Changing a minibinder against an Aeromicrobium dehydrogenase

The target is 3-hydroxyacyl-CoA dehydrogenase from Aeromicrobium, possibly a single domain of it.

Target sequence: MLTATALHLRPQPLEQDQIALPIPPAPPVLPVVVERGDSGELRQRAARFAQAVAEVLHGHRPARQLGPWLAADVYDQLLLHLRGRRAAPSRHRVRVASVHVEMIHRRAAEIAVRLVHGGRSTALALRLDLDRDAPHGPIWRCTALTWA

Starting minibinder: MEELAREFIEEAKRLLRERGISAENEREFIEAAEEVIEEFEKSGNREALRFLITPIIVKLEERLGDEDVRELIEILRELRRRFLAREE

Predicted starting complex, target first:
């Protein structure tokens, strides 16, 4: 049974797919006007935020961790959705496969996200608005969120 | 919804042809758009043209290479501007 003991050298599929540590990092703050032709820093930050949202939708992250970056009505929408479904976390990881950013104007972005979950693609759409009057300096907040 | 959807498809065809998109890519675009609209009508969600655009991008990414998708996303963005004629 030496081949069975060699399994310690390979990751355990289901255990390796479990949601990571108890408190994921906060989503990024975008305090600055995004320049045309930028390197994609906004895209990278939007991808991390979208990943966090997708994890909440699939039961892999507590919704309260997103609260500071969601408009109040969006947060309430998300909580209502989560109450309406089964509580068990999905057994499949979700990942952001692509992110497309369109700047509507200097203080607003529309974000189109493709998610992959269980081998299937699904859609996540975000609206981000820059809140310049936030107590700790300007912050991008998600003011609309739609998924399918 | 039905009237709005028909207008969206007709404007899409016009814009795709105006921009010289190949017949093959036009077909893929229109099929993707029609599939999303059908799903939208079955679910009863009628409010978000923005919601239409993202699922269309998803279907195109499953079917076409990155260069073709990039080109069609620019078309989708232009179509949104023309169809909605509104920004905030």
């Amino acid at each position: 049974m030496l081949t069975a003991t060699a399994l310690h050298l390979r990751p355990q599929p289901l255990e390796q797919d479990q949601i990571a540590l108890p408190i994921p990092p906060a989503p990024p703050v975008l305090p600055v006007v995004v320049e045309r032709g930028d390197s994609g820093e906004l895209r990278q930050r939007a991808a991390r935020f979208a990943q966090a949202v997708a994890e909440v939708l699939h039961g892999h992250r507590p919704a309260r961790q997103l609260g500071p970056w969601l408009a109040a009505d969006v947060y309430d929408q998300l909580l209502l959705h989560l109450r309406g479904r089964r509580a068990a976390p999905s057994r499949h990881r979700v990942r952001v496969a692509s992110v497309h950013v369109e700047m509507i104007h200097r203080r607003a972005a529309e974000i189109a996200v493709r998610l992959v979950h269980g081998g299937r693609s699904t859609a996540l759409a975000l609206r981000l608005d820059l809140d310049r009057d936030a107590p700790h300096g300007p912050i991008w907040r998600c003011t609309a969120l739609t998924w399918a | 919804m039905e009237e709005l959807a028909r207008e969206f498809i007709e404007e899409a065809k016009r814009l795709l042809r105006e921009r010289g998109i190949s017949a093959e890519n036009e077909r893929e675009f229109i099929e993707a758009a029609e599939e999303v609209i059908e799903e939208f009508e079955k679910s009863g969600n009628r409010e978000a043209l923005r919601f239409l655009i993202t699922p269309i991008i998803v279907k195109l990414e499953e079917r076409l290479g990155d260069e073709d998708v990039r080109e069609l996303i620019e078309i989708l963005r232009e179509l949104r501007r023309r169809f909605l004629a509104r920004e905030e």

Every structure and binding outcome here is predicted by computation, not measured.

The first step makes E61A, and the variant is predicted to associate far less readily than the starting sequence, our working design. Glu61, on the binder's third helix, hydrogen-bonds to the target's Ser98 and His100 and lies against its Arg114, forming a salt bridge. Alanine has neither the reach nor the charge for this, and no reliable bound arrangement emerges. The glutamate seems to be an anchor.

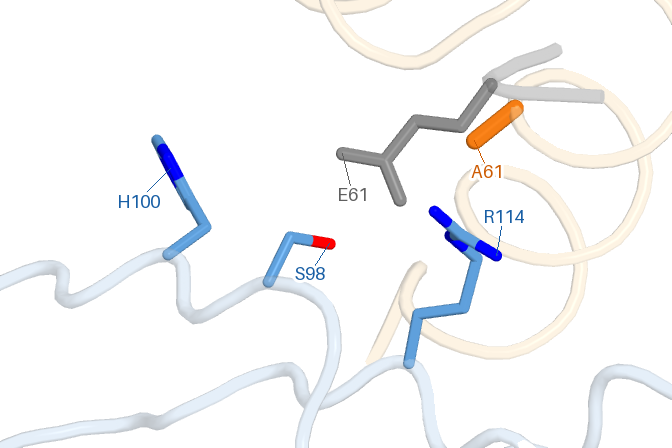
E61A beside the target's Ser98, His100 and Arg114, with the old side chain gray, the new one orange and target residues blue. Each close-up shows one of several predicted models, with close polar atoms joined by dashes; the text counts only contacts that most of the models share.

Next come F51Y and R77E, giving what is probably a far worse binder in the model. The binder's Phe51 rests on the target's Thr146, Trp147 and Ala148. Its Arg77, on the fourth helix, lies against the target's Glu102 and hydrogen-bonds to the backbone of Val101. The variant cannot be placed with confidence. A new acid near Glu102 could be repelled, but the two changes cannot be separated here.

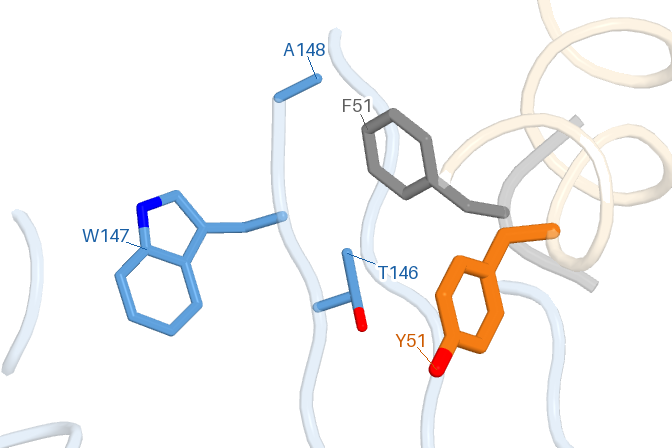
F51Y laid onto the earlier design's pose, with the target's Thr146, Trp147 and Ala148.

In this model, E62L with E88T appears to leave the binder much worse at binding. Its Glu62 touches and hydrogen-bonds to the target's Ser121, while Glu88, at the binder's tail, has no lasting contact. No dependable complex is found. Leucine's inability to make that hydrogen bond is the likelier cause, though it is not tested alone.

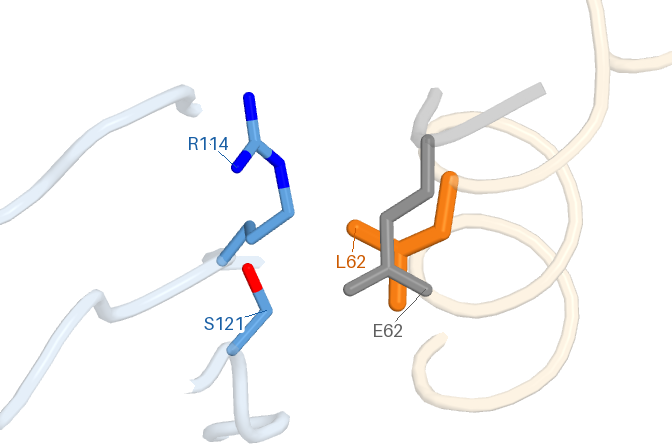
E62L with the target's Arg114 and Ser121.

Think of T54S with R77P as a large predicted downgrade. The binder's Thr54 sits on the target's Ala112 and Ala123. Serine keeps Ala112, trades Ala123 for Ala125, and hydrogen-bonds to the backbone of Val113 and Leu124. Pro77 still touches the target's Glu102 but loses the bond to Val101, and the binder's Arg81 loses its salt bridge to Glu102. Proline may distort the fourth helix, although either change could contribute.

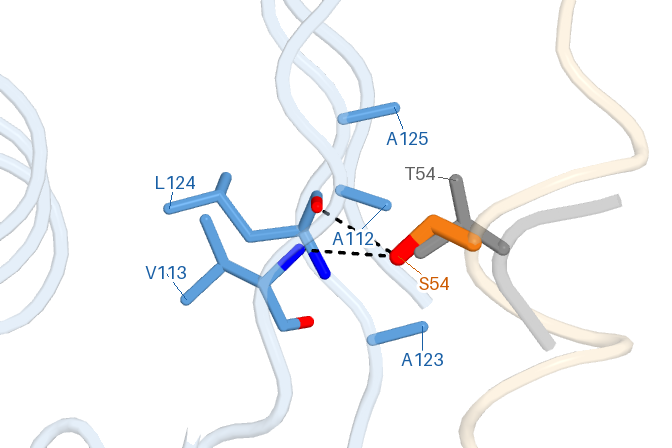
T54S with the target's Ala112, Val113, Ala123, Leu124 and Ala125.

The V58I variant is predicted to associate far less readily than the working design. Val58, on the binder's third helix, fits against the target's Arg114, Ser121 and Ala123. Isoleucine adds just one carbon, yet the model no longer settles on a complex. This suggests a snug site with little room to spare.

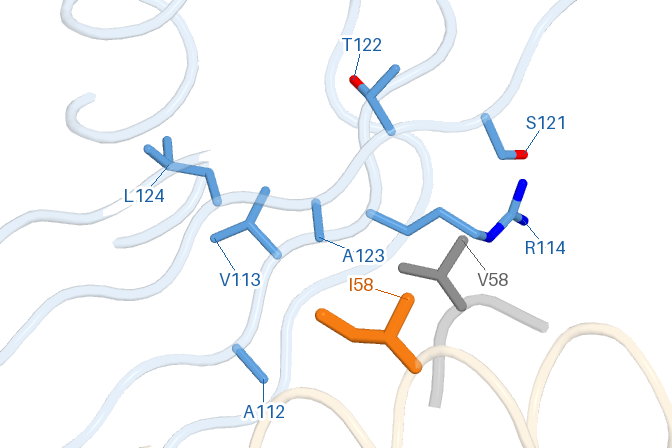
V58I among target residues including Arg114, Ser121 and Ala123.

V58H, at the same position, is probably a far worse binder by prediction. Histidine puts a larger, polar ring where valine meets those same target residues, and again no trustworthy pose results. Since an oily replacement and a polar one fare alike, excess size is the simplest explanation.

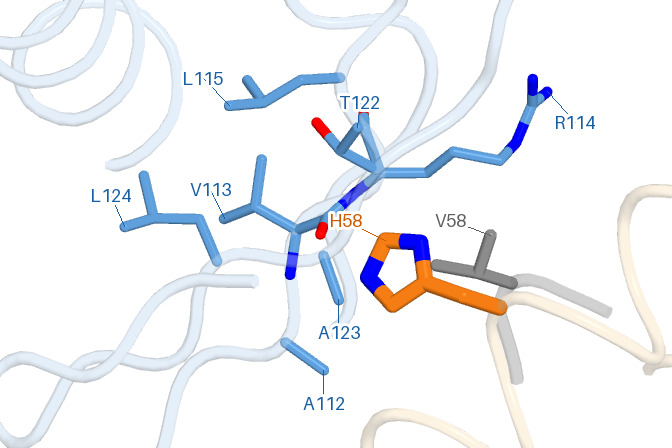
V58H laid onto the earlier design's pose, near target residues including Ala112, Arg114 and Ala123.

As modelled, E62K with E87D appears to leave the binder much worse at binding. Its Glu87 has no regular contact with the target, whereas Glu62 is the partner of the target's Ser121. Lysine reverses the charge and cannot accept a hydrogen bond, and the binder's placement becomes uncertain. Both variants lacking Glu62 point to its importance, though each carries a second change.

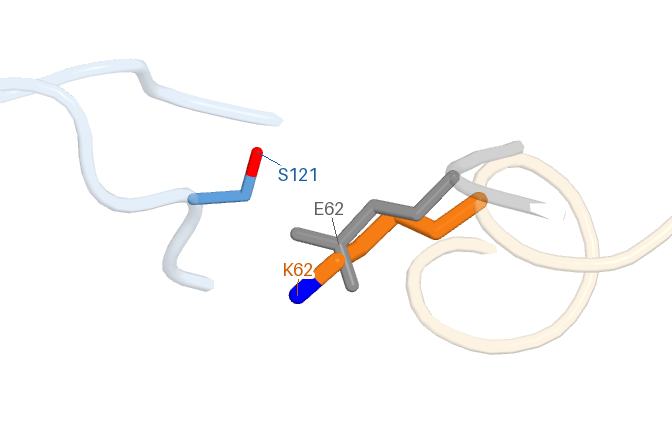
E62K beside the target's Ser121.

Think of R80E as a predicted downgrade. Arg80, on the binder's fourth helix, forms a salt bridge with the target's Glu102. Glutamate gives that up and brings a negative charge close to the target's Glu110. This acidic patch seems to want a positive partner.

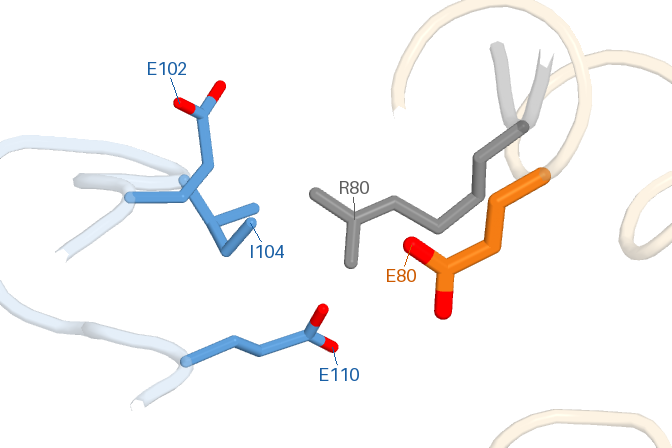
R80E with the target's Glu102, Ile104 and Glu110.

The R50N variant is predicted to associate about as readily as the working design. Arg50, early in the binder's third helix, only grazes the target's Glu110, and asparagine makes no persistent contact. There is apparently little to lose here, and the working design keeps its arginine.

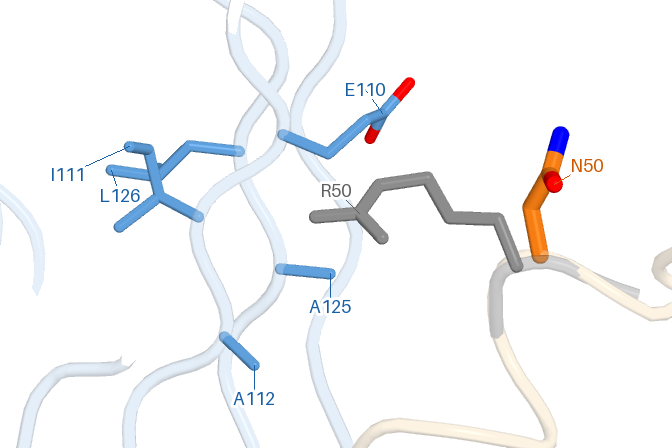
R50N near target residues including Glu110, Ala112 and Ala125.

R77F gives what is probably a better binder in the model. Arginine's hydrogen bond to the target's Val101 backbone disappears, but phenylalanine lies across His100, Val101 and Glu102. A flat ring plausibly covers this stretch of strand better than a flexible charged chain, and the binder's Arg80 and Arg81 still supply positive charge for Glu102. R77F joins the working design.

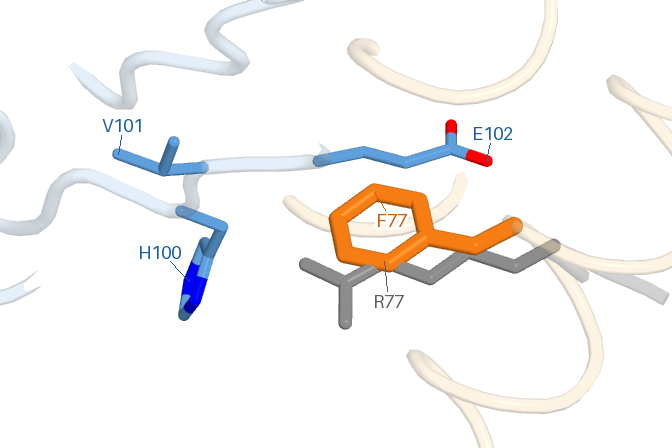
R77F with the target's His100, Val101 and Glu102.

In this model, F51Y with R80Y appears to leave the binder worse at binding. Tyr51 keeps the contacts with the target's Thr146, Trp147 and Ala148, swaps Ala125 for Ala123, and adds a hydrogen bond to the Ala148 backbone. In the working design, Arg80 now forms salt bridges with both Glu102 and Glu110 of the target. Tyr80 instead touches Ile104 and Glu110, hydrogen-bonding to the latter. The lost charge pairing may outweigh the new bonds, but neither change is isolated.

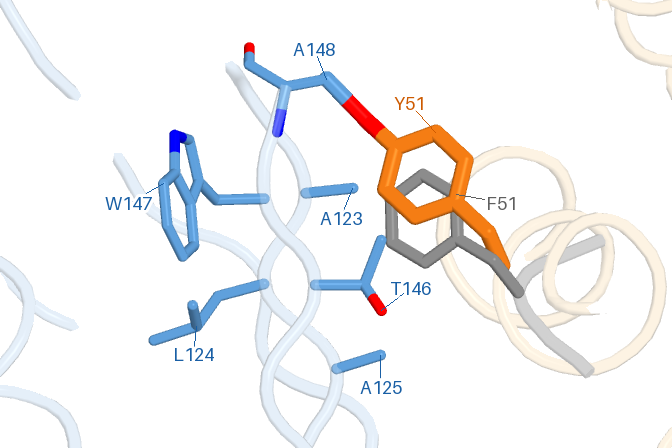
F51Y with target residues including Ala123, Thr146, Trp147 and Ala148.

Think of R80K with R81Y as a downgrade to predicted binding. Lys80 preserves the salt bridges to the target's Glu102 and Glu110, but Tyr81 drops arginine's bridge to Glu102 and finds no stable partner. The binder's Phe77 also slips off the target's Val101. Losing the charge at 81 is a reasonable suspect, though lysine may also be an imperfect stand-in at 80.

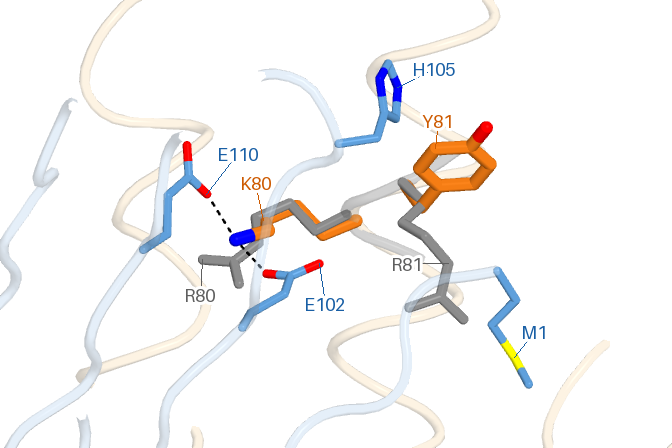
R80K and R81Y, with the old binder laid onto the new pose, near target residues including Glu102 and Glu110.

The variant with F51V and R81Y is predicted to associate less readily than the working design. Where the binder's Phe51 spans the target's Ala125, Thr146, Trp147 and Ala148, valine only brushes Thr146. Tyr81 scarcely reaches the target's Glu102 and cannot form a salt bridge. Both losses could matter. The binder's Ile57 gains contact with the target's His100, as it does in the previous two steps, without rescuing any of these variants.

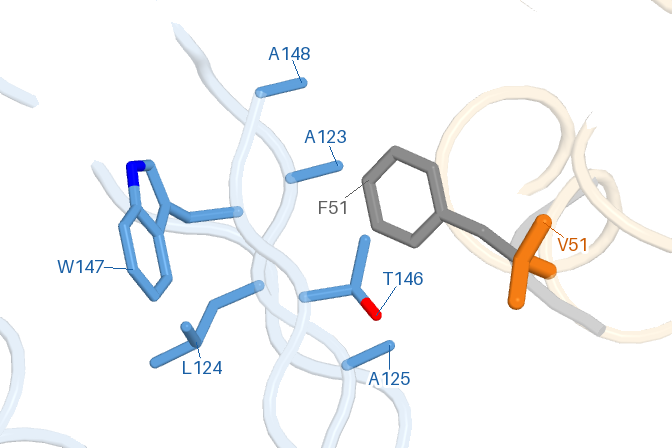
F51V with target residues including Ala125, Thr146, Trp147 and Ala148.

A48P with P55S is probably a better binder, by prediction. Ala48, in the loop before the binder's third helix, has no consistent contact, whereas proline rests on the target's Thr146. At 55, proline's contact with the target's Ala123 fades to a light touch with serine. The binder's Arg50 and Thr54 now reach the target's Ala125 as Phe51 leaves it, and its Asp66 gains a salt bridge to Arg114. Stiffening the loop and relieving the helix of a proline may both help, so the credit stays with the pair. Both enter the working design.

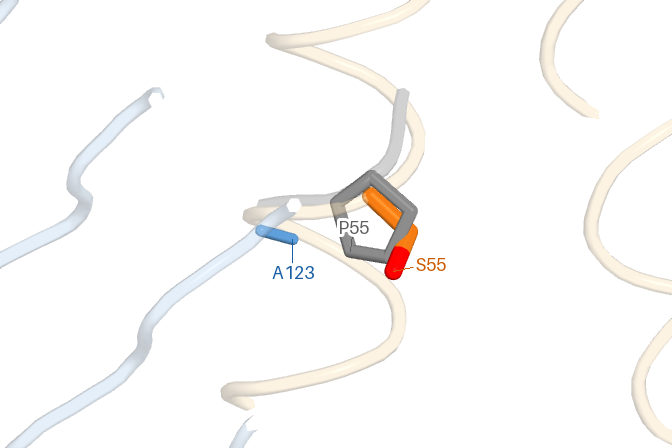
P55S beside the target's Ala123.

As modelled, F51L with E61L appears to leave the binder much worse at binding. Of phenylalanine's partners on the target, now Ala123, Thr146, Trp147 and Ala148, Leu51 retains only Thr146. Leu61 still leans on the target's Arg114 but loses the salt bridge and the hydrogen bonds to Ser98 and His100. The binder shifts, and its Arg50 leaves the target's Ala125. Together with E61A, this suggests that position 61 needs polar chemistry as well as bulk.

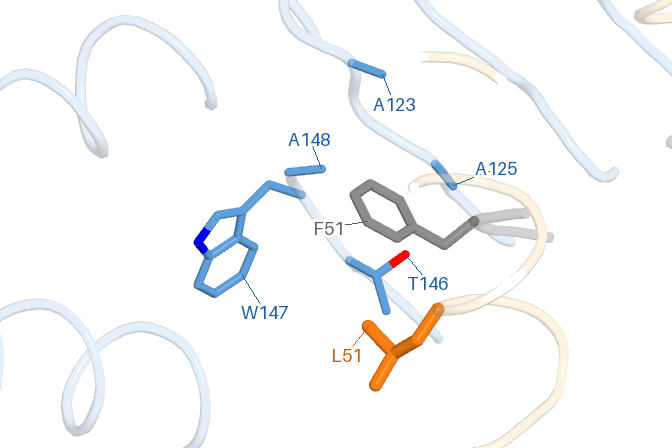
F51L with the target's Ala123, Ala125, Thr146, Trp147 and Ala148.

Think of T54R as a large predicted downgrade. The binder's Thr54 nestles against the target's Ala112, Ala123 and Ala125, and with arginine the model finds no convincing complex. Such small target side chains let the helix come close, presumably leaving no room for a long, charged residue.

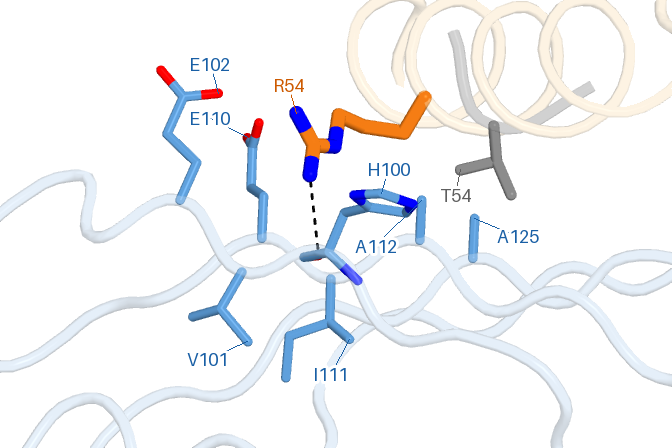
T54R near target residues including Glu110, Ala112 and Ala125.

The S43A variant is predicted to associate about as readily as the working design. Position 43, on the binder's second helix, makes no sustained target contact with either side chain. The salt bridge from the binder's Asp66 to the target's Arg114 disappears at no evident cost, hinting that it is dispensable. The change is not kept.

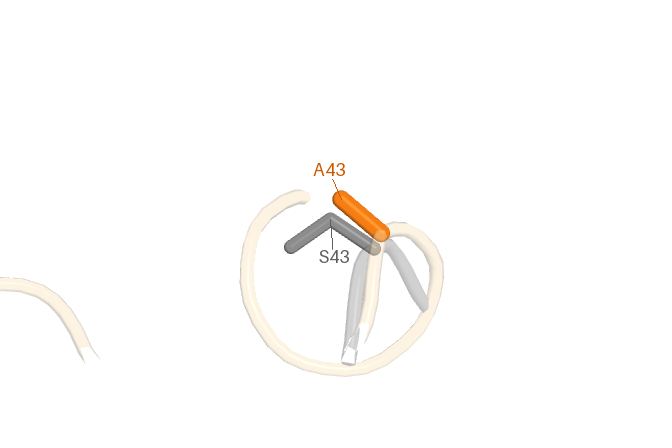
S43A, with no target residue close enough to be drawn.

The best design overall carries A48P, P55S and R77F. It is predicted to bind far better than the start, with a confidently modelled interface.

Final minibinder: MEELAREFIEEAKRLLRERGISAENEREFIEAAEEVIEEFEKSGNREPLRFLITSIIVKLEERLGDEDVRELIEILFELRRRFLAREE

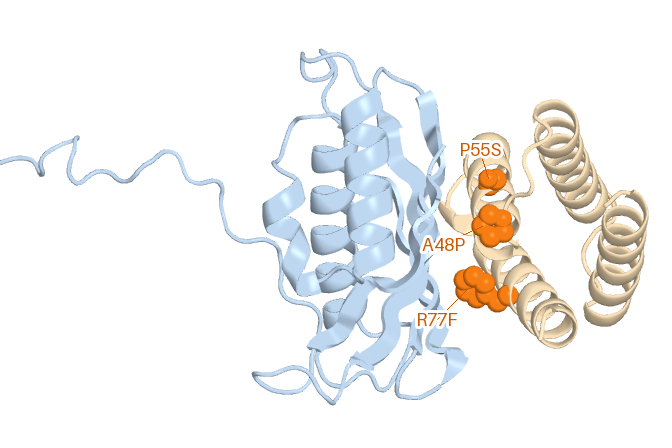
The whole final complex, with the target pale blue, the binder pale orange and side chains that differ from the start as orange spheres.

The predictions favor a binder that lays its third and fourth helices closely against the target's strands. At the center, they favor compact side chains: Thr54 over the target's Ala112, Ala123 and Ala125, and Val58 against Arg114, Ser121 and Ala123. Larger residues are best avoided at both positions. Nearby, the binder's Glu61 supplies charge and hydrogen bonding for the target's Ser98, His100 and Arg114, and its Glu62 appears valuable as the partner of Ser121.

Broader surfaces seem to suit aromatic rings. Phe77 on the target's His100 and Glu102 is the only change predicted to help on its own. Phe51 covers the target's Thr146, Trp147 and Ala148, a reach that valine and leucine lack, although they were tried only alongside other changes. Pro48 and Ser55 are favored as a pair.

Finally, the predictions favor positive charge facing the target's Glu102 and Glu110, supplied chiefly by the binder's Arg80 and Arg81. Avoid acids near that patch, and be wary of trading those arginines for neutral rings or placing proline in the fourth helix.